Target, a resolvase/invertase-type recombinase catalytic domain-containing protein from Bradyrhizobium sp. CCBAU 53338: MTLSYDPQNSCAIYARVAHESTEEIDRQVAACAFRASELDREVHHLFVDNGASGMEIGPSLQRLLEMARFGSFGHLIVQDQVRLAKSVGLRIFVLTDLATAGVKVEMLSERTWPYEPNVFTPGLR

Starting nanobody (VHH): EVQLVESGGGLVQPGGSLRLSCAASDYPVSSIVTGWYRQAPGKGREFVAAITRFGTLLYADSVKGRFTISRDNSKNTVYLQMNSLRAEDTAVYYCAANKLSTRIKFYWGQGTQVTVSS

The two are predicted to dock like this:
Amino acid sequence: MTLSYDPQNSCAIYARVAHESTEEIDRQVAACAFRASELDREVHHLFVDNGASGMEIGPSLQRLLEMARFGSFGHLIVQDQVRLAKSVGLRIFVLTDLATAGVKVEMLSERTWPYEPNVFTPGLR
Amino acid sequence: EVQLVESGGGLVQPGGSLRLSCAASDYPVSSIVTGWYRQAPGKGREFVAAITRFGTLLYADSVKGRFTISRDNSKNTVYLQMNSLRAEDTAVYYCAANKLSTRIKFYWGQGTQVTVSS
Repeated sequence: MTLSYDPQNSCAIYARVAHESTEEIDRQVAACAFRASELDREVHHLFVDNGASGMEIGPSLQRLLEMARFGSFGHLIVQDQVRLAKSVGLRIFVLTDLATAGVKVEMLSERTWPYEPNVFTPGLR
Repeated sequence: EVQLVESGGGLVQPGGSLRLSCAASDYPVSSIVTGWYRQAPGKGREFVAAITRFGTLLYADSVKGRFTISRDNSKNTVYLQMNSLRAEDTAVYYCAANKLSTRIKFYWGQGTQVTVSS
């Protein structure tokens, strides 16, 4: 029996490829889904930008950020930081926006370090 | 609704081999992502291997080179060939599948015990 939906325990997956490839999207989504299950989290949201360069916010990433701001999910799984954005400046913006919304970001390619707002406080991390 | 039945577990000596089977019903295995998890007593669930709808293979680092996942669409079955087994591979192995739709729901088997012991 599936228990009640709780946005804070809900997980989203984001997948992106620069050039259309349903196979690579399928691979990213599958890898993230298996990781979500390892963390005992249910995935209620899937966001895909199939053919988006990562140098600007793609349409699904834009919806993802909007839904995060409304508290629709508490966790996001992506393959790595570059999937969120190829541009470093844009990637910092996206991660900051998610952290402000209270979303914890999990990355498959490395040990996940929760993004903390104090990264932008004067002084070194 | 995808139904999954695992088989092929058992007792094996270190260095030995086993082949696990996951028979799917009520849905084509070629249209879903199917994989294996394992859980040892007192430990969390660990991803082992998966095969995507396109045949892309995913492996945990701990099993790369020793385990091989494959799919036989005519039998609607996914296999996990486990070679060079070690004591740390002892666990209950669960078959899991999902359709990769807008909401990802896992379908689980009941598990099969693998014990690697002298």

The site centered on a target helix running through T22, E23, D26, A30, F34, S37 and E38, plus the stretch from D40 to L46. In the starting design, the binder's CDR2 covered the D26 end, its V33, Y37, F47 and A50 gathered around target F34, its R45 formed a salt bridge with target D40, and CDR3 lay along target V43 and H44. Numbering is sequential along each chain and follows no antibody scheme. All structures and binding effects here were computed, and none was measured.

## Mutant 1: G35S and S101G

Binder G35 in CDR1 only grazed target F34, and S101 in CDR3 only grazed target L46. Per the model, G35S with S101G probably impaired recognition severely, so the starting design remained the current lead.

The mutant could not be placed reliably on the target. Serine may have crowded F34, or glycine may have loosened CDR3, but the pair did not separate these effects.

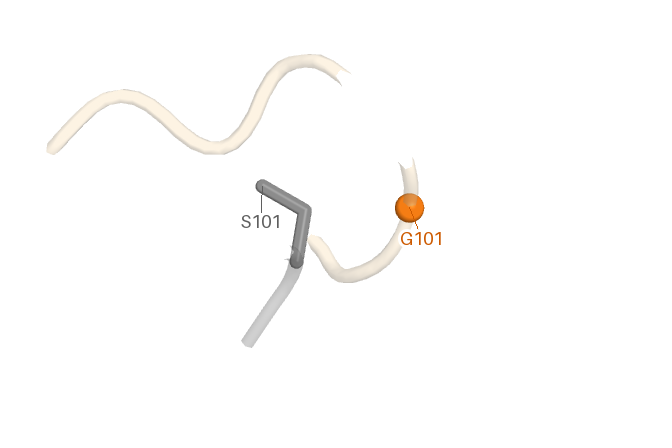
S101G overlaid on the earlier design's pose, with the old side chain gray and the new one orange; target residues, blue in the close-ups, are too distant to appear here. Each close-up shows one of several predicted models, with close polar atoms joined by dashes; some don't hold up in repeat predictions, and the text doesn't count them.

## Mutant 2: F54L

Binder F54 in CDR2 rested against target T22, E23 and D26. The predicted binding call for F54L was a large loss.

No dependable complex emerged. Leucine kept the hydrophobic character, so the missing ingredient was perhaps the broad, flat ring lying across the helix.

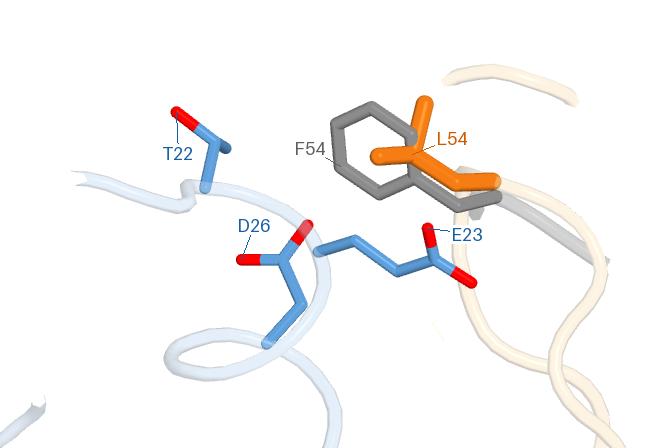
F54L beside target T22, E23 and D26.

## Mutant 3: S101G

S101G came alone this time, removing the binder side chain at the edge of target L46. The computed outcome was a loss of binding.

The binding mode became uncertain. So faint a contact hardly explained that, though glycine could have made the loop floppier. The loss was milder than in mutant 1, suggesting that G35S had done additional harm.

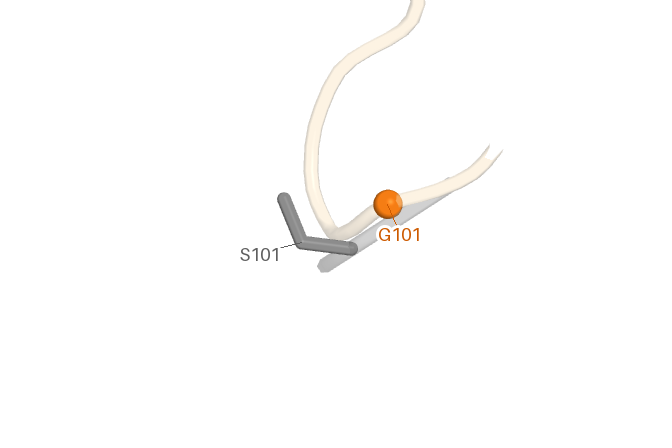
S101G, with no target residue near enough to be shown.

## Mutant 4: R103Q

Binder R103 in CDR3 leaned on target H44. The modeling suggested that R103Q, versus the current lead, loosened binding.

There was no trustworthy pose to inspect. Arginine can lay its long chain and flat guanidinium group against a histidine ring, and the shorter, neutral glutamine may have covered it less well.

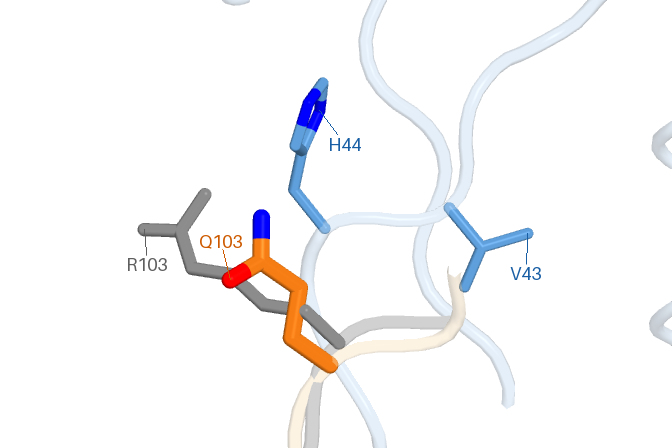
R103Q with target V43 and H44.

## Mutant 5: F106Q

Binder F106 in CDR3 contacted target A33, F34 and S37. Per the model, F106Q probably enhanced recognition, and this mutant became the current lead.

Q106 traded that packing for a hydrogen bond to target S37, and binder Y37 gained one to the same serine. Binder R53 added packing and a backbone hydrogen bond with target D26, while L100 lost touch with target A30. An amide plausibly suited the serine hydroxyl better than a nonpolar ring had.

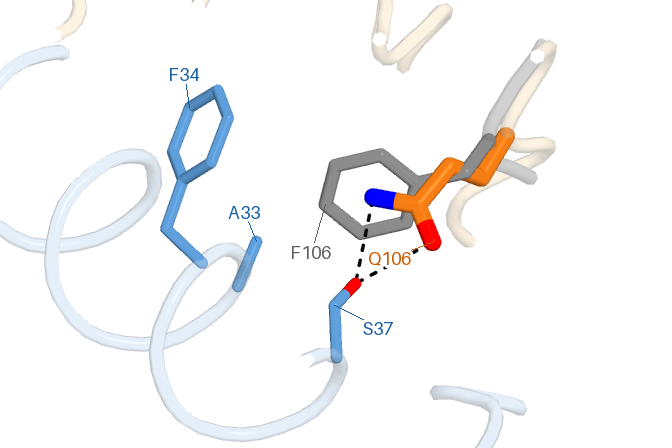
F106Q with target A33, F34 and S37.

## Mutant 6: L58E

Binder L58 in CDR2 covered target A30 and A31. The predicted call for L58E was a heavy loss of binding.

The model found no convincing arrangement. Alanine methyl groups offer a carboxylate nothing to pair with, so glutamate would likely have shed its water without compensation.

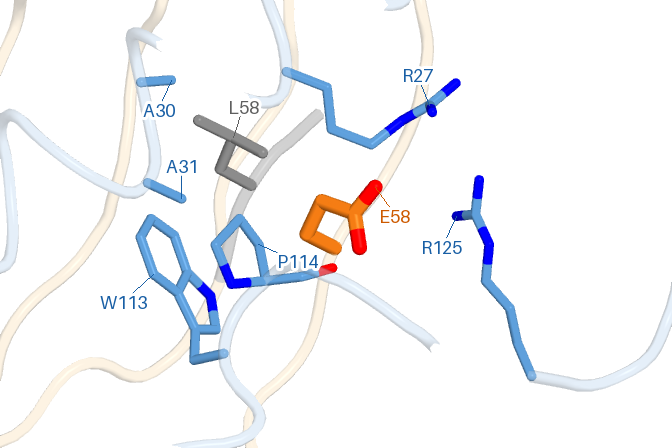
L58E with target R27, A30, A31, W113, P114 and R125.

## Mutant 7: R53M and F54I

Binder R53 held target D26 through a salt bridge, packing and a backbone hydrogen bond, while F54 lay over target T22, E23 and D26. The computed outcome of R53M with F54I was a large loss of binding.

No reliable pose was obtained. Methionine could not make the salt bridge and isoleucine lacked the ring. Since F54L alone had been very costly, the share due to R53M remained unknown.

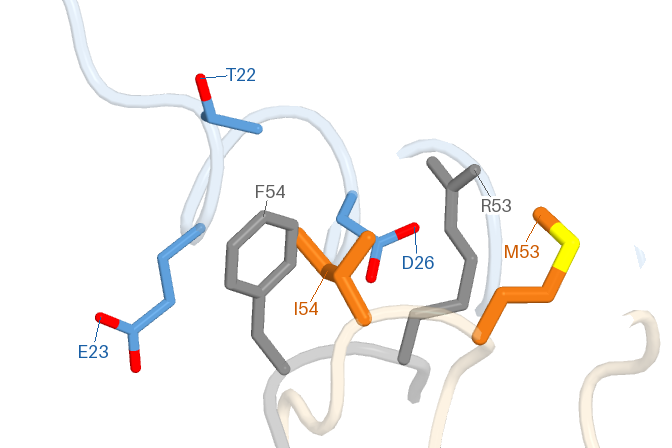
R53M and F54I near target T22, E23 and D26.

## Mutant 8: N98M

Binder N98 in CDR3 scarcely reached target A33 and F34. The modeled complex suggested that N98M tightened binding, and it joined F106Q in the current lead.

M98 settled against both residues, probably because a longer, flexible, nonpolar chain matched this hydrophobic patch. The gain came despite the loss of binder R53's packing with target D26 and of a backbone hydrogen bond between binder T102 and target L46.

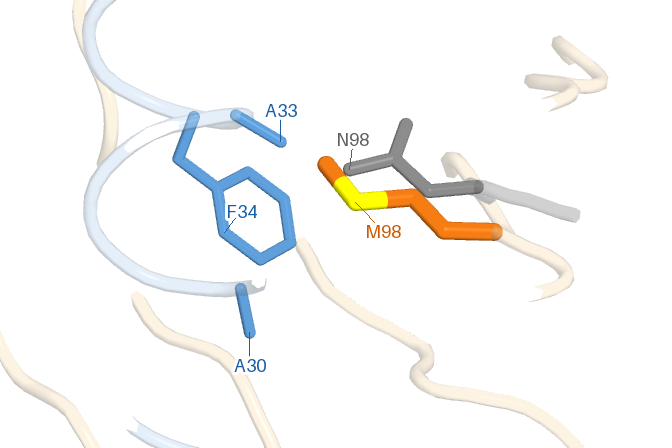
N98M with target A30, A33 and F34.

## Mutant 9: L100P

Binder L100 in CDR3 sat against target V29. Per the model, L100P probably impaired recognition, and the current lead stayed unchanged.

P100 made no consistent target contact, and binder W108 lost its contact with target S37. Proline's shorter reach may have left V29 uncovered, and its rigid backbone may have shifted the loop.

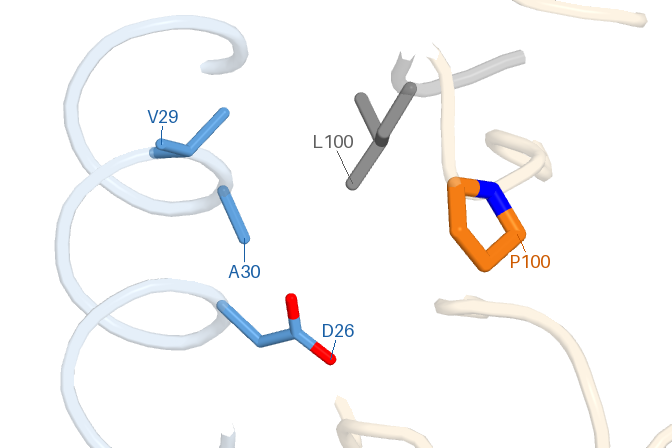
L100P with target D26, V29 and A30.

## Mutant 10: G35D

Binder G35 was only in marginal contact with target F34. The modeled binding call for G35D was a large loss.

The complex could not be modeled with confidence. Together with mutant 1, this suggested that glycine left room for the F34 ring, where aspartate would have added both bulk and charge.

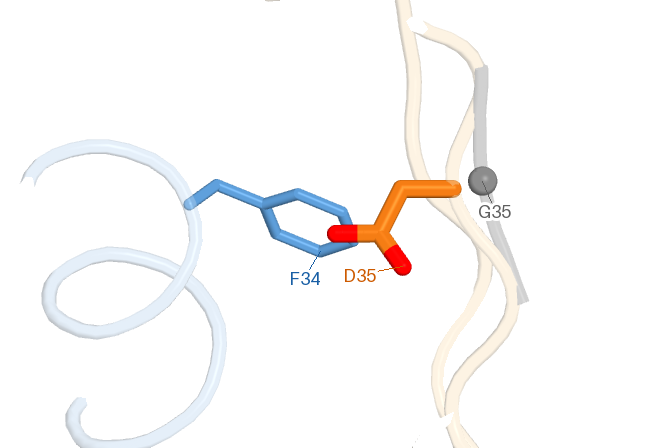
G35D overlaid on the earlier design's pose, next to target F34.

## Mutant 11: V33F

Binder V33 in CDR1 touched target A30 and F34. The predicted outcome of V33F was a gain in binding, and it was carried forward with N98M and F106Q.

F33 kept both contacts and extended to target D26 and V29, so the larger ring apparently filled available space along the helix. Binder R53 regained its packing with D26, although binder Y37 and W108 lost theirs with target S37, as did F47 with target E38.

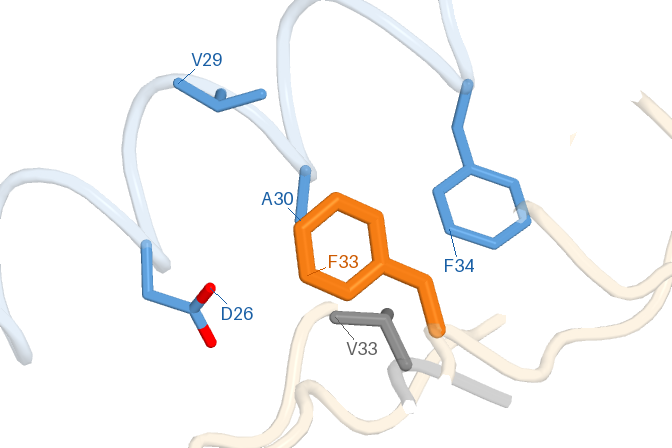
V33F with target D26, V29, A30 and F34.

## Mutant 12: A50L

Binder A50 in CDR2 abutted target F34. The modeling suggested that A50L, versus the current lead, loosened binding sharply.

No credible docking remained. Leucine is chemically a good partner for phenylalanine, so size was the likelier problem: the space beside F34 may have fitted little more than a methyl group.

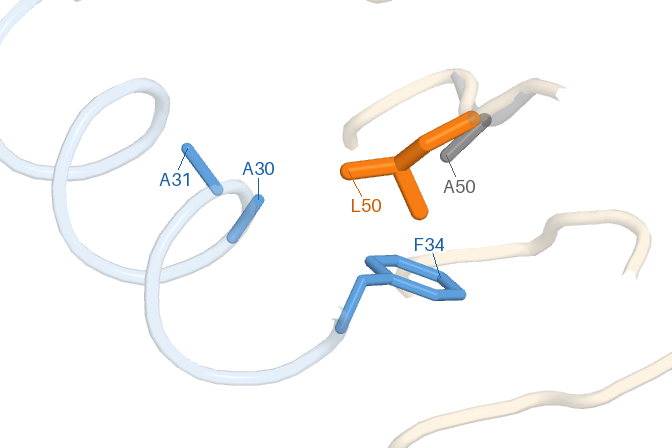
A50L overlaid on the earlier design's pose, with target A30, A31 and F34.

## Mutant 13: F54A

Binder F54 still spanned target T22, E23 and D26. Per the model, F54A probably weakened recognition greatly.

Again the binder had no well-defined placement. Leucine, alanine and isoleucine (the last alongside R53M) had all fared badly here, consistent with a need for the aromatic surface.

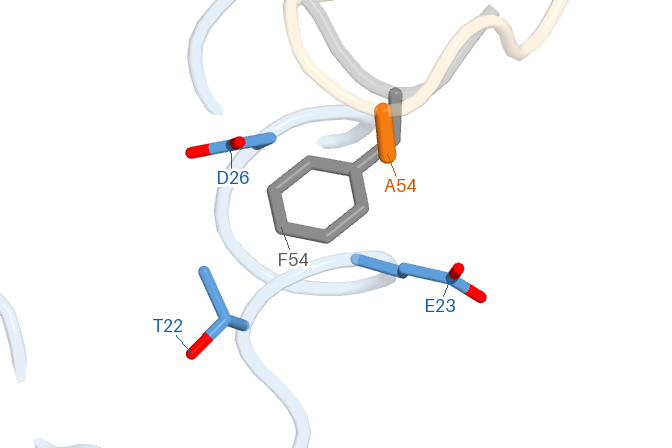
F54A beside target T22, E23 and D26.

## Mutant 14: Q106L

Binder Q106 was hydrogen-bonded to target S37. The computed call for Q106L was a large loss of binding.

The pose was too uncertain to show new contacts. Leucine is close to glutamine in size but its side chain cannot hydrogen-bond, and it presumably also lacked the broad packing that had made the original phenylalanine workable.

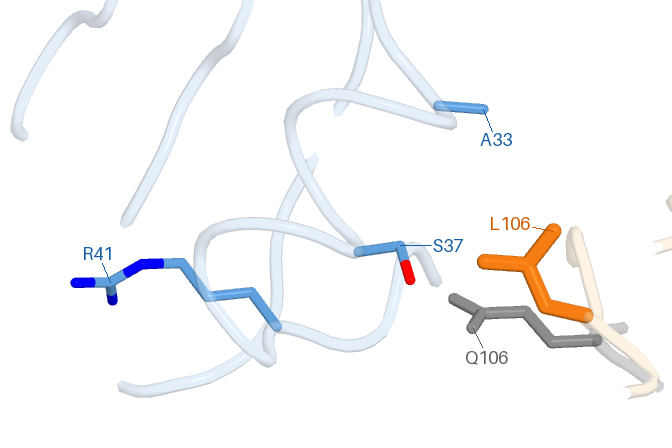
Q106L with target A33, S37 and R41.

## Mutant 15: T34V and L100P

Binder T34 in CDR1 brushed target F34, while L100 now contacted target V29 and L46. The predicted outcome of T34V with L100P was a gain in binding, and both were kept.

V34 still only brushed F34, and P100 just reached L46. The backbone hydrogen bond between binder T102 and target L46 returned, while binder M98 lost contact with target A33.

These contacts did not clearly explain why proline fared differently than in mutant 9. Binder F33 now covered target V29 and may have made the leucine dispensable, or V34 may have helped the nanobody's own packing. Neither mutation was tried alone in this background, so neither could be credited.

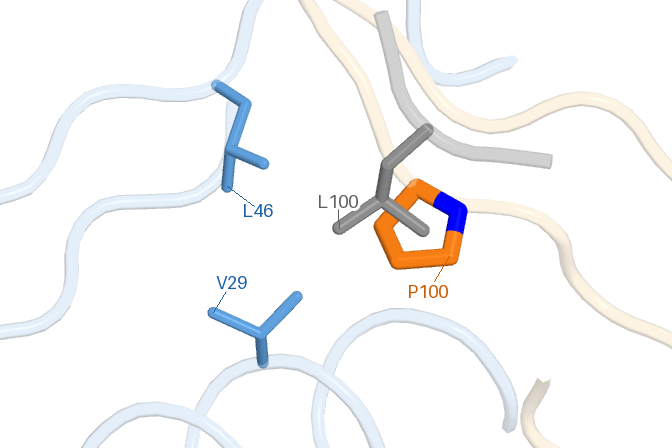
L100P with target V29 and L46.

## The final design and what the target wants

The best design was mutant 15, carrying V33F, T34V, N98M, L100P and F106Q: EVQLVESGGGLVQPGGSLRLSCAASDYPVSSIFVGWYRQAPGKGREFVAAITRFGTLLYADSVKGRFTISRDNSKNTVYLQMNSLRAEDTAVYYCAAMKPSTRIKQYWGQGTQVTVSS

Its interface was modeled with confidence, and its predicted binding was far better than that of the starting design.

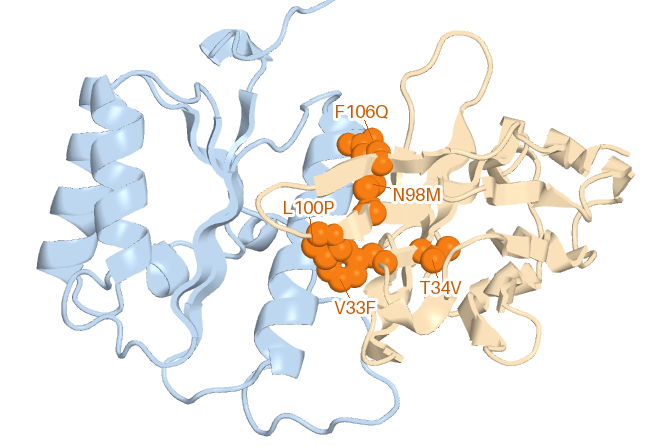
The whole final complex, with the target pale blue, the binder pale orange and the side chains that differ from the start as orange spheres.

The predictions favored nonpolar cover over the target helix from V29 to F34: an aromatic ring at binder position 33, methionine at 98 and leucine at 58, with small G35 and A50 apparently leaving room for target F34. At the D26 end they favored binder F54, next to a salt bridge from R53 that was never tested separately.

At the other end they favored polar partners, notably binder Q106 for target S37. Framework Y37, R45 and F47 were never varied, but together engaged target F34, S37, E38 and D40. In CDR3, T102 and I104 paired backbones with target L46 and V43, and arginine was preferred to glutamine at 103, against target H44.

The predictions argued against bulk at binder positions 35 and 50, negative charge at 35 and 58, loss of the ring at 54, glycine at 101 and leucine at 106. Proline at 100 was favored only in a design that also carried F33 and V34.